Engineer: The target is peptidase inhibitor I78 from an unclassified Sphingomonas, possibly just one domain of it. The site is mostly helices and loops, where arginines lie among hydrophobic side chains.

Target sequence: MLSLALTLLAAPAAIDACPGIDPGLRRARGTNCYGITLRECGADRARAYLGLRATPAVRLRVRRAVGHDQIRWIRPGEPVIQDLRRNRLNMQLDKRGRIAIADCY

Starting nanobody: QVQLVESGGGLVQSGDSLRLSCTASGRTSSIDVMGWYRQAPGKRRELVADILRSGRTAYADSVKGRFTISRDNTKDTVYLQMNSLKPEDTAVYYCNAAKSDSENEYWGKGTQVTVSS

The two are predicted to dock like this:
Amino acid sequence: MLSLALTLLAAPAAIDACPGIDPGLRRARGTNCYGITLRECGADRARAYLGLRATPAVRLRVRRAVGHDQIRWIRPGEPVIQDLRRNRLNMQLDKRGRIAIADCY
Amino acid sequence: QVQLVESGGGLVQSGDSLRLSCTASGRTSSIDVMGWYRQAPGKRRELVADILRSGRTAYADSVKGRFTISRDNTKDTVYLQMNSLKPEDTAVYYCNAAKSDSENEYWGKGTQVTVSS
């Protein structure tokens, strides 16, 4: 009786950590999906404030922590200009007004 | 209303350690972040460290590795352990608290830290 060789399937595809970004795009290790180090816009410090409601006092506190004014506060579904700026902090809010994402783009 | 009372400032020598304390009293249940700012003569008030109720922290680059912020939520108290102090750390240190459910932030009166060479 002929034995059937089992073909091993390739490992499952890696989870796409950068949705909408070309998977072949080369970027430096330790950068975000856009190839930006989080320190460049202050997102490394701003991420301490994830989960807080973005009241005026909290927004002022984030500005003090990152030390610059290049900050976009983005409501759910709000359209933004699709340019890239290495020094612009993006603070994405959830529908309860809490800080959900802090990133550079 | 929230009241913030700092303690632990003083005059020390370069290389010494100091521990600051700040206790919040009054309507403290909605305070989600507390922290330390400092102001040297002729300079802007700058963030030193923040701590959230969750335990997340942020530090100024100039103090990373030397200063540690911690929080005792049962006492509404934050601490700043300041090690390897330098003359450049000389400033008035202010406690600050912010509520995430309002526009209000609260300041202590400040405590002087002086580091001699």

How do they meet?

Analyst: All structures and binding outcomes here are computed, with no experiment behind them. Numbering is sequential along each chain, not an antibody scheme. Binder V33 in CDR1 lies against target L52 and R61. In CDR2, the binder's own L52 and A58 touch target Y49, while D50 hydrogen-bonds to that tyrosine and forms a salt bridge with target R61. Framework Y37 and CDR3 E105 engage target R64.

Engineer: What does Y59T/S100Y do, in CDR2 and CDR3?

Analyst: The predicted effect is positive, and this candidate becomes the best design so far. Binder S100 offers a backbone hydrogen bond to target R53, whereas the tyrosine spreads across target L52, A57, V58 and R61. Binder position 59 only grazes target R45 before and after. The newly covered surface is the likelier source of the gain, though neither mutation is tested alone.

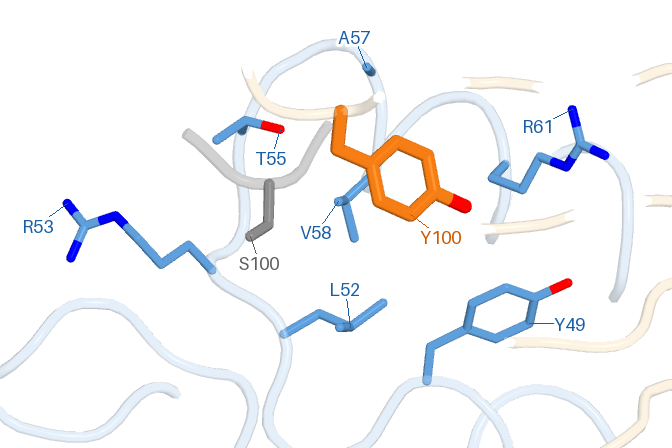
S100Y is shown with the old side chain in gray, the new one in orange, and target Y49, L52, R53, T55, A57, V58 and R61 in blue. Dashes in these pictures mark polar contacts in a single prediction; only those that persist from model to model count as bonds in the text.

Engineer: What about L52I in the binder's CDR2?

Analyst: Predicted affinity is lower, so leucine stays. Isoleucine keeps the contact with target Y49 and adds target L52, but binder R56 loses its hydrogen bond to the backbone of target L50, and some framework contact with target R39 and R64 goes too. Branching nearer the backbone may shift how the loop sits in this design.

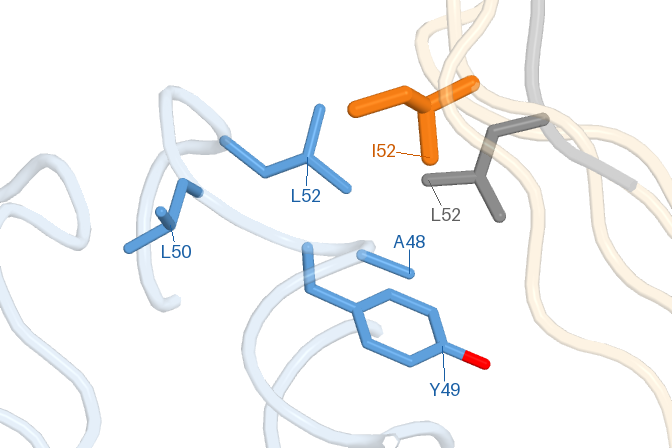
L52I is shown beside target A48, Y49, L50 and L52.

Engineer: And A58N, further along that loop?

Analyst: The predicted effect is strongly negative, and the mutation is dropped. The alanine's methyl group rests against target R45 and Y49, while with asparagine the binder cannot be placed reliably. The space may be too tight for a larger, polar group.

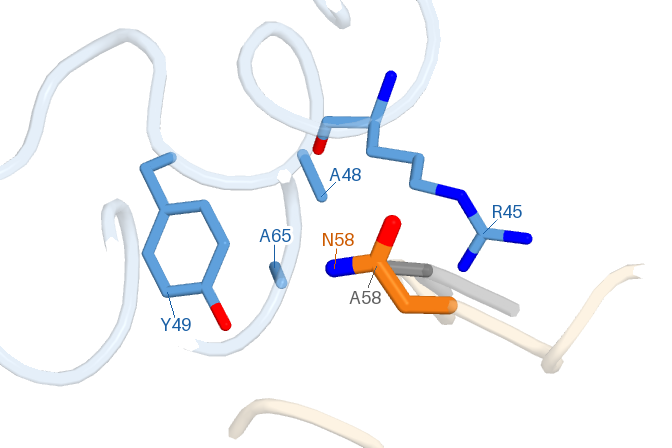
A58N is shown with target R45, A48, Y49 and A65.

Engineer: How does V33F in CDR1 fare?

Analyst: Predicted affinity is higher, and V33F joins Y59T/S100Y in the best design so far. Just before this mutation, the valine reaches only target R61. Phenylalanine keeps that contact and extends to target Y49, L52 and V58, probably filling a hydrophobic patch that valine is too short to cover. Binder Y100 also adjusts, leaving target A57 and R61 and hydrogen-bonding to the backbone of target R53.

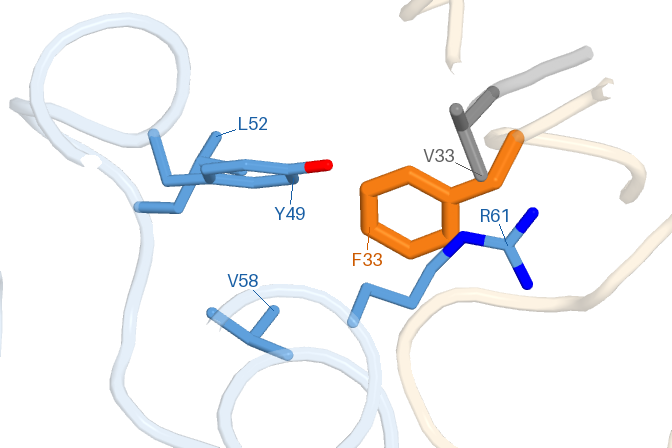
V33F is shown among target Y49, L52, V58 and R61.

Engineer: What happens with L52Y in CDR2?

Analyst: It has a negative predicted effect and is not kept. The binder's leucine now touches both target Y49 and L52, and tyrosine retains only the latter. Binder R56 also loses a hydrogen bond to the backbone of target A48. The longer, flat side chain seems to fit less well here.

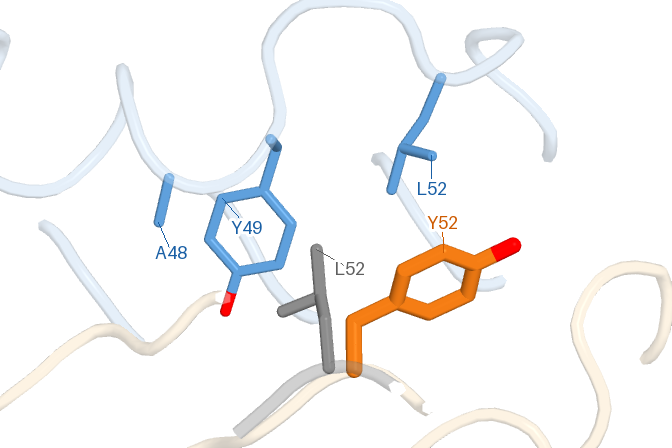
L52Y is shown near target A48, Y49 and L52.

Engineer: What about N96D, at the start of CDR3?

Analyst: Predicted affinity is about the same, so asparagine remains. Its hydrogen bond to target R61 becomes a salt bridge with aspartate. The added attraction may be offset by the cost of stripping water from a charge, especially as binder D50 and E105 already pair with that arginine.

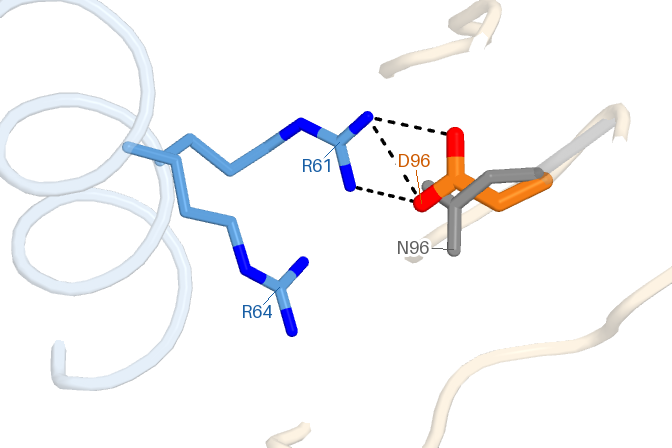
N96D is shown with target R61 and R64.

Engineer: How does G35K/S102G, in CDR1 and CDR3, turn out?

Analyst: Predicted affinity is far lower, and both mutations are left behind. Binder G35 and S102 only skim target R61 and A57, respectively, and the candidate has no dependable bound structure. Lysine would bring bulk and positive charge near an arginine, while glycine could loosen CDR3. Either might be responsible.

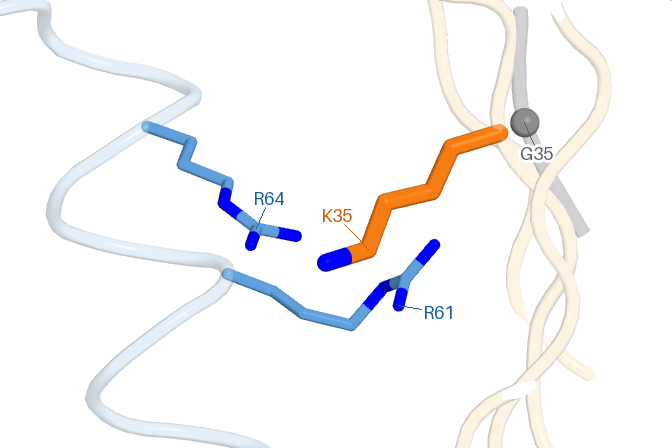
G35K is laid onto the earlier design's pose, with target R61 and R64.

Engineer: And M34Y/D50W, across CDR1 and CDR2?

Analyst: This pair has a large negative predicted effect and is discarded. No convincing complex emerges. Tryptophan cannot reproduce the way binder D50 hydrogen-bonds to target Y49 while pairing with the charge of target R61, which is a plausible cause. Binder M34 hardly meets target R61, but this position usually points into a nanobody's core, so tyrosine could also disturb the fold.

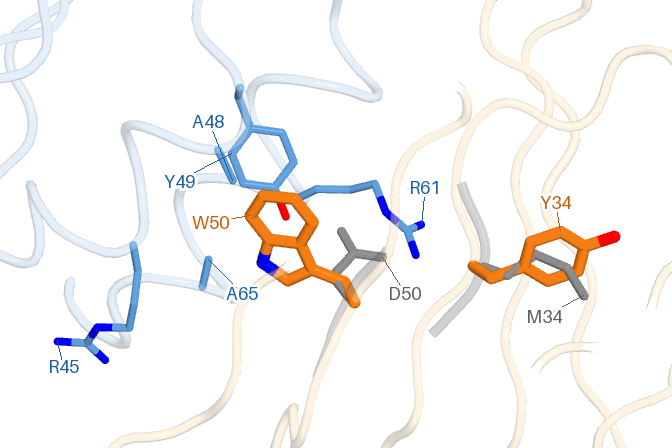
M34Y/D50W is overlaid on the earlier design's pose, with target R45, A48, Y49, R61 and A65.

Engineer: What comes of F33D/E103W, in CDR1 and CDR3?

Analyst: Predicted affinity is much lower, so the best design so far stands. Binder F33 covers target Y49, L52, V58 and R61, and binder E103 leans on target P56, but the candidate's placement is uncertain. A short, charged aspartate looks poorly suited to the ring's hydrophobic surroundings, though the tryptophan may contribute too.

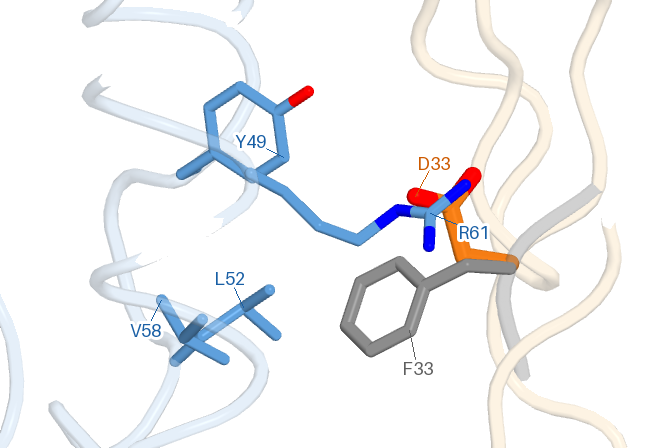
F33D is laid onto the earlier design's pose, among target Y49, L52, V58 and R61.

Engineer: What about T57W/N96R, in CDR2 and CDR3?

Analyst: The predicted effect is sharply negative, and neither mutation is carried forward. Binder T57 only brushes target A48, and binder N96 hydrogen-bonds to target R61. There is no trustworthy structure from which to read their replacements. An arginine facing that target arginine could crowd and repel it, but the bulky tryptophan cannot be ruled out.

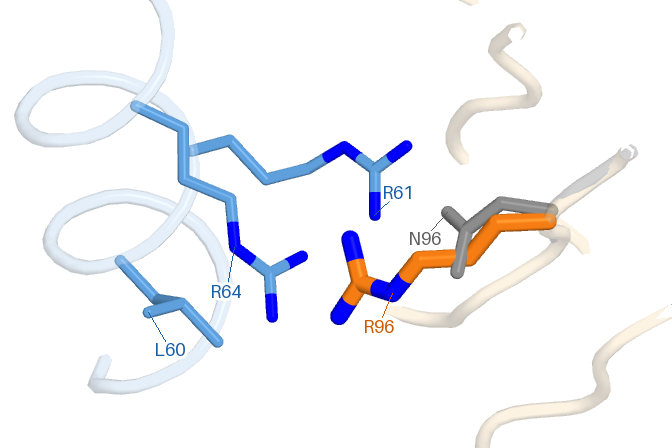
N96R is overlaid on the earlier design's pose, near target L60, R61 and R64.

Engineer: How does S102T/E103S in CDR3 do?

Analyst: The predicted effect is roughly neutral, and the pair is not adopted. Threonine, like serine, scarcely reaches target A57. Shortening binder E103 to serine removes its steady contact with target P56, which suggests that this contact contributes little.

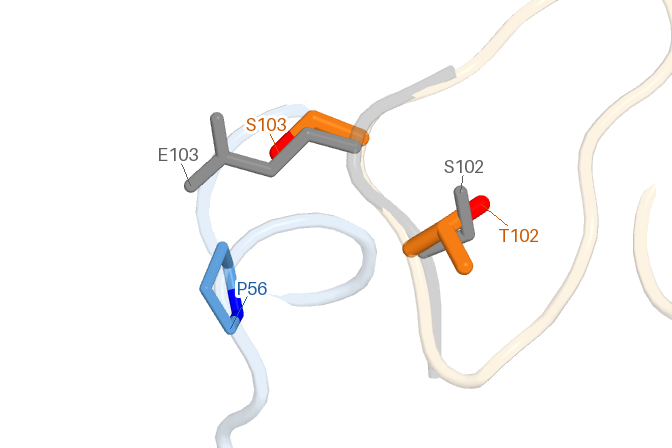
S102T/E103S is shown with target P56.

Engineer: And R56N/Y100F, in CDR2 and CDR3?

Analyst: This candidate has lower predicted affinity, so binder R56 and Y100 stay. Asparagine still touches target A48 and bonds to its backbone, but loses the arginine's bond to the backbone of target L50. Phenylalanine stays against target R53 and V58 and rests on target T55, keeping the backbone hydrogen bond there. However, it loses the contact with target L52 and, probably for lack of a hydroxyl, the bond to the backbone of target R53. Each mutation gives up a bond to the target's main chain, and either loss could matter.

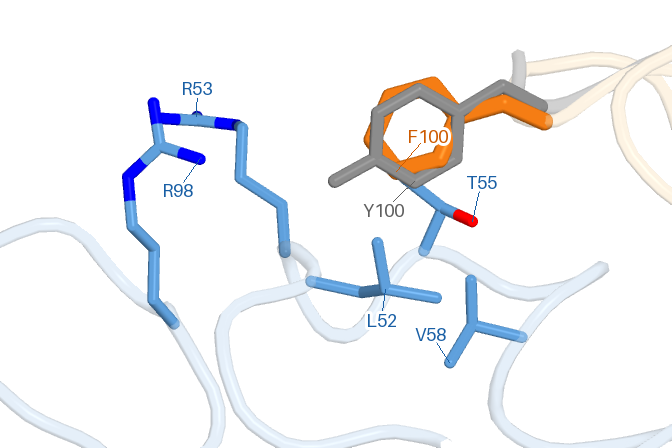
Y100F is shown with target L52, R53, T55, V58 and R98.

Engineer: What does L52F do in CDR2?

Analyst: Its predicted effect is negative, and leucine is retained. Phenylalanine keeps target Y49 and L52 and adds target A48, but binder F33 loses touch with target Y49, and the salt bridge from binder K64 to target D44 disappears. As with tyrosine, a ring here appears to unsettle contacts made by other residues.

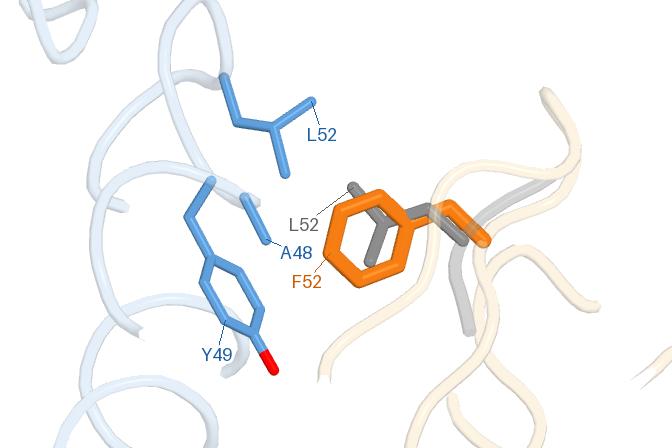
L52F is shown beside target A48, Y49 and L52.

Engineer: How does F33W/R56L, in CDR1 and CDR2, fare?

Analyst: Predicted affinity is far lower, and neither mutation is kept. The candidate has no reliable fit on the target. Tryptophan may be too large for the space binder F33 fills among target Y49, L52, V58 and R61, while a leucine side chain cannot replace the hydrogen bonds from binder R56 to the backbone of target A48 and L50. The two effects cannot be separated.

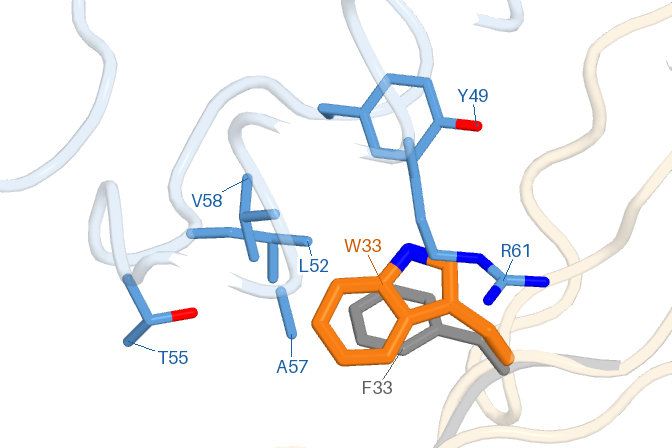
F33W is laid onto the earlier design's pose, among target Y49, L52, T55, A57, V58 and R61.

Engineer: What about L52I/T57F, both in CDR2?

Analyst: Predicted affinity is essentially unchanged, and the best design so far stays as it is. Isoleucine meets target Y49 and L52 just as leucine does, and binder position 57 remains at the fringe of target A48. Binder A58 and D61 lose their close fit against target Y49 and R39, respectively. L52I alone has a negative predicted effect in the earlier design, but this candidate also has F33 and F57, and the contacts do not settle which makes the difference.

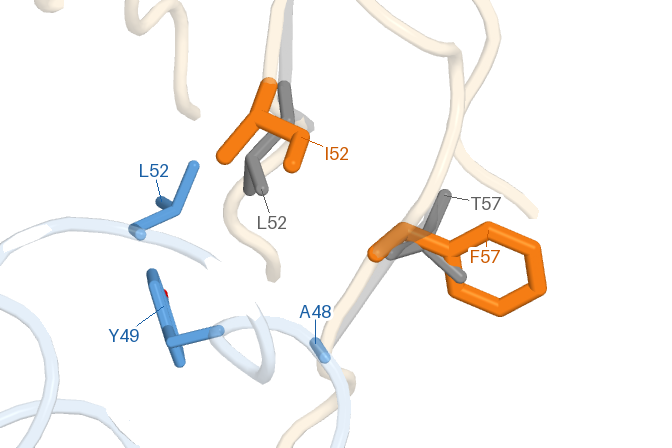
L52I/T57F is shown with target A48, Y49 and L52.

Engineer: And N96R/E103L in CDR3?

Analyst: The predicted effect is strongly negative, so the pair is dropped. Binder N96 hydrogen-bonds to target R61 and binder E103 rests on target P56, but the candidate yields no credible complex. Both candidates carrying N96R fare this way, which hints at crowding or repulsion beside target R61, although that mutation never appears alone.

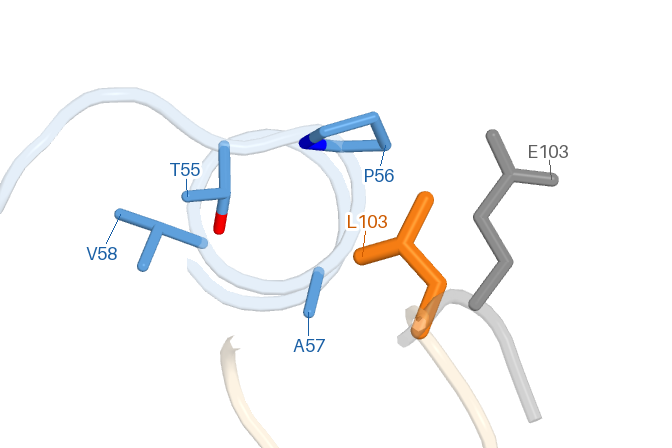
E103L is overlaid on the earlier design's pose, near target T55, P56, A57 and V58.

Engineer: Which design is best overall?

Analyst: The one carrying V33F/Y59T/S100Y. Its predicted affinity is far higher than the starting nanobody's, and its interface is modelled with confidence.

Final sequence: QVQLVESGGGLVQSGDSLRLSCTASGRTSSIDFMGWYRQAPGKRRELVADILRSGRTATADSVKGRFTISRDNTKDTVYLQMNSLKPEDTAVYYCNAAKYDSENEYWGKGTQVTVSS

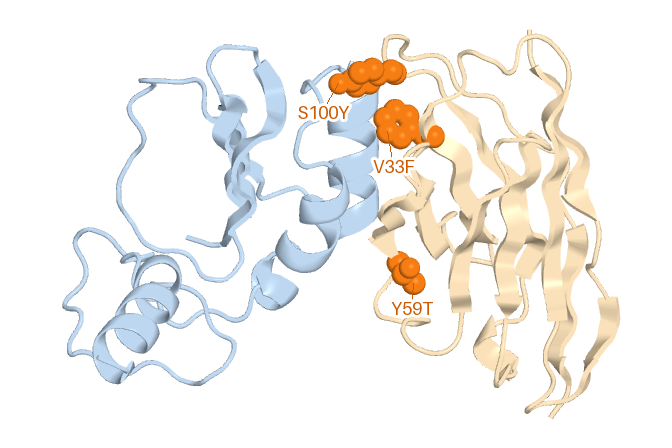
The whole final complex is shown with the target in pale blue, the binder in pale orange, and the V33F/Y59T/S100Y side chains as orange spheres.

Engineer: So what does this target want from a binder?

Analyst: The predictions favor two aromatic rings over the patch around target L52 and V58: phenylalanine at binder position 33, and tyrosine at 100, which also bonds to the target's backbone. Around them they favor acidic or polar partners for target R61 and R64, supplied by binder D50, E105, N96 and Y37. CDR2 does best with an aliphatic side chain at 52, a small alanine at 58 and, probably, arginine at 56 to reach the target's main chain.

They disfavor rings at binder position 52 and asparagine at 58. Less certainly, since these mutations come in pairs, they argue against positive charge at 35 or 96, tryptophan in place of D50, and aspartate or tryptophan at 33.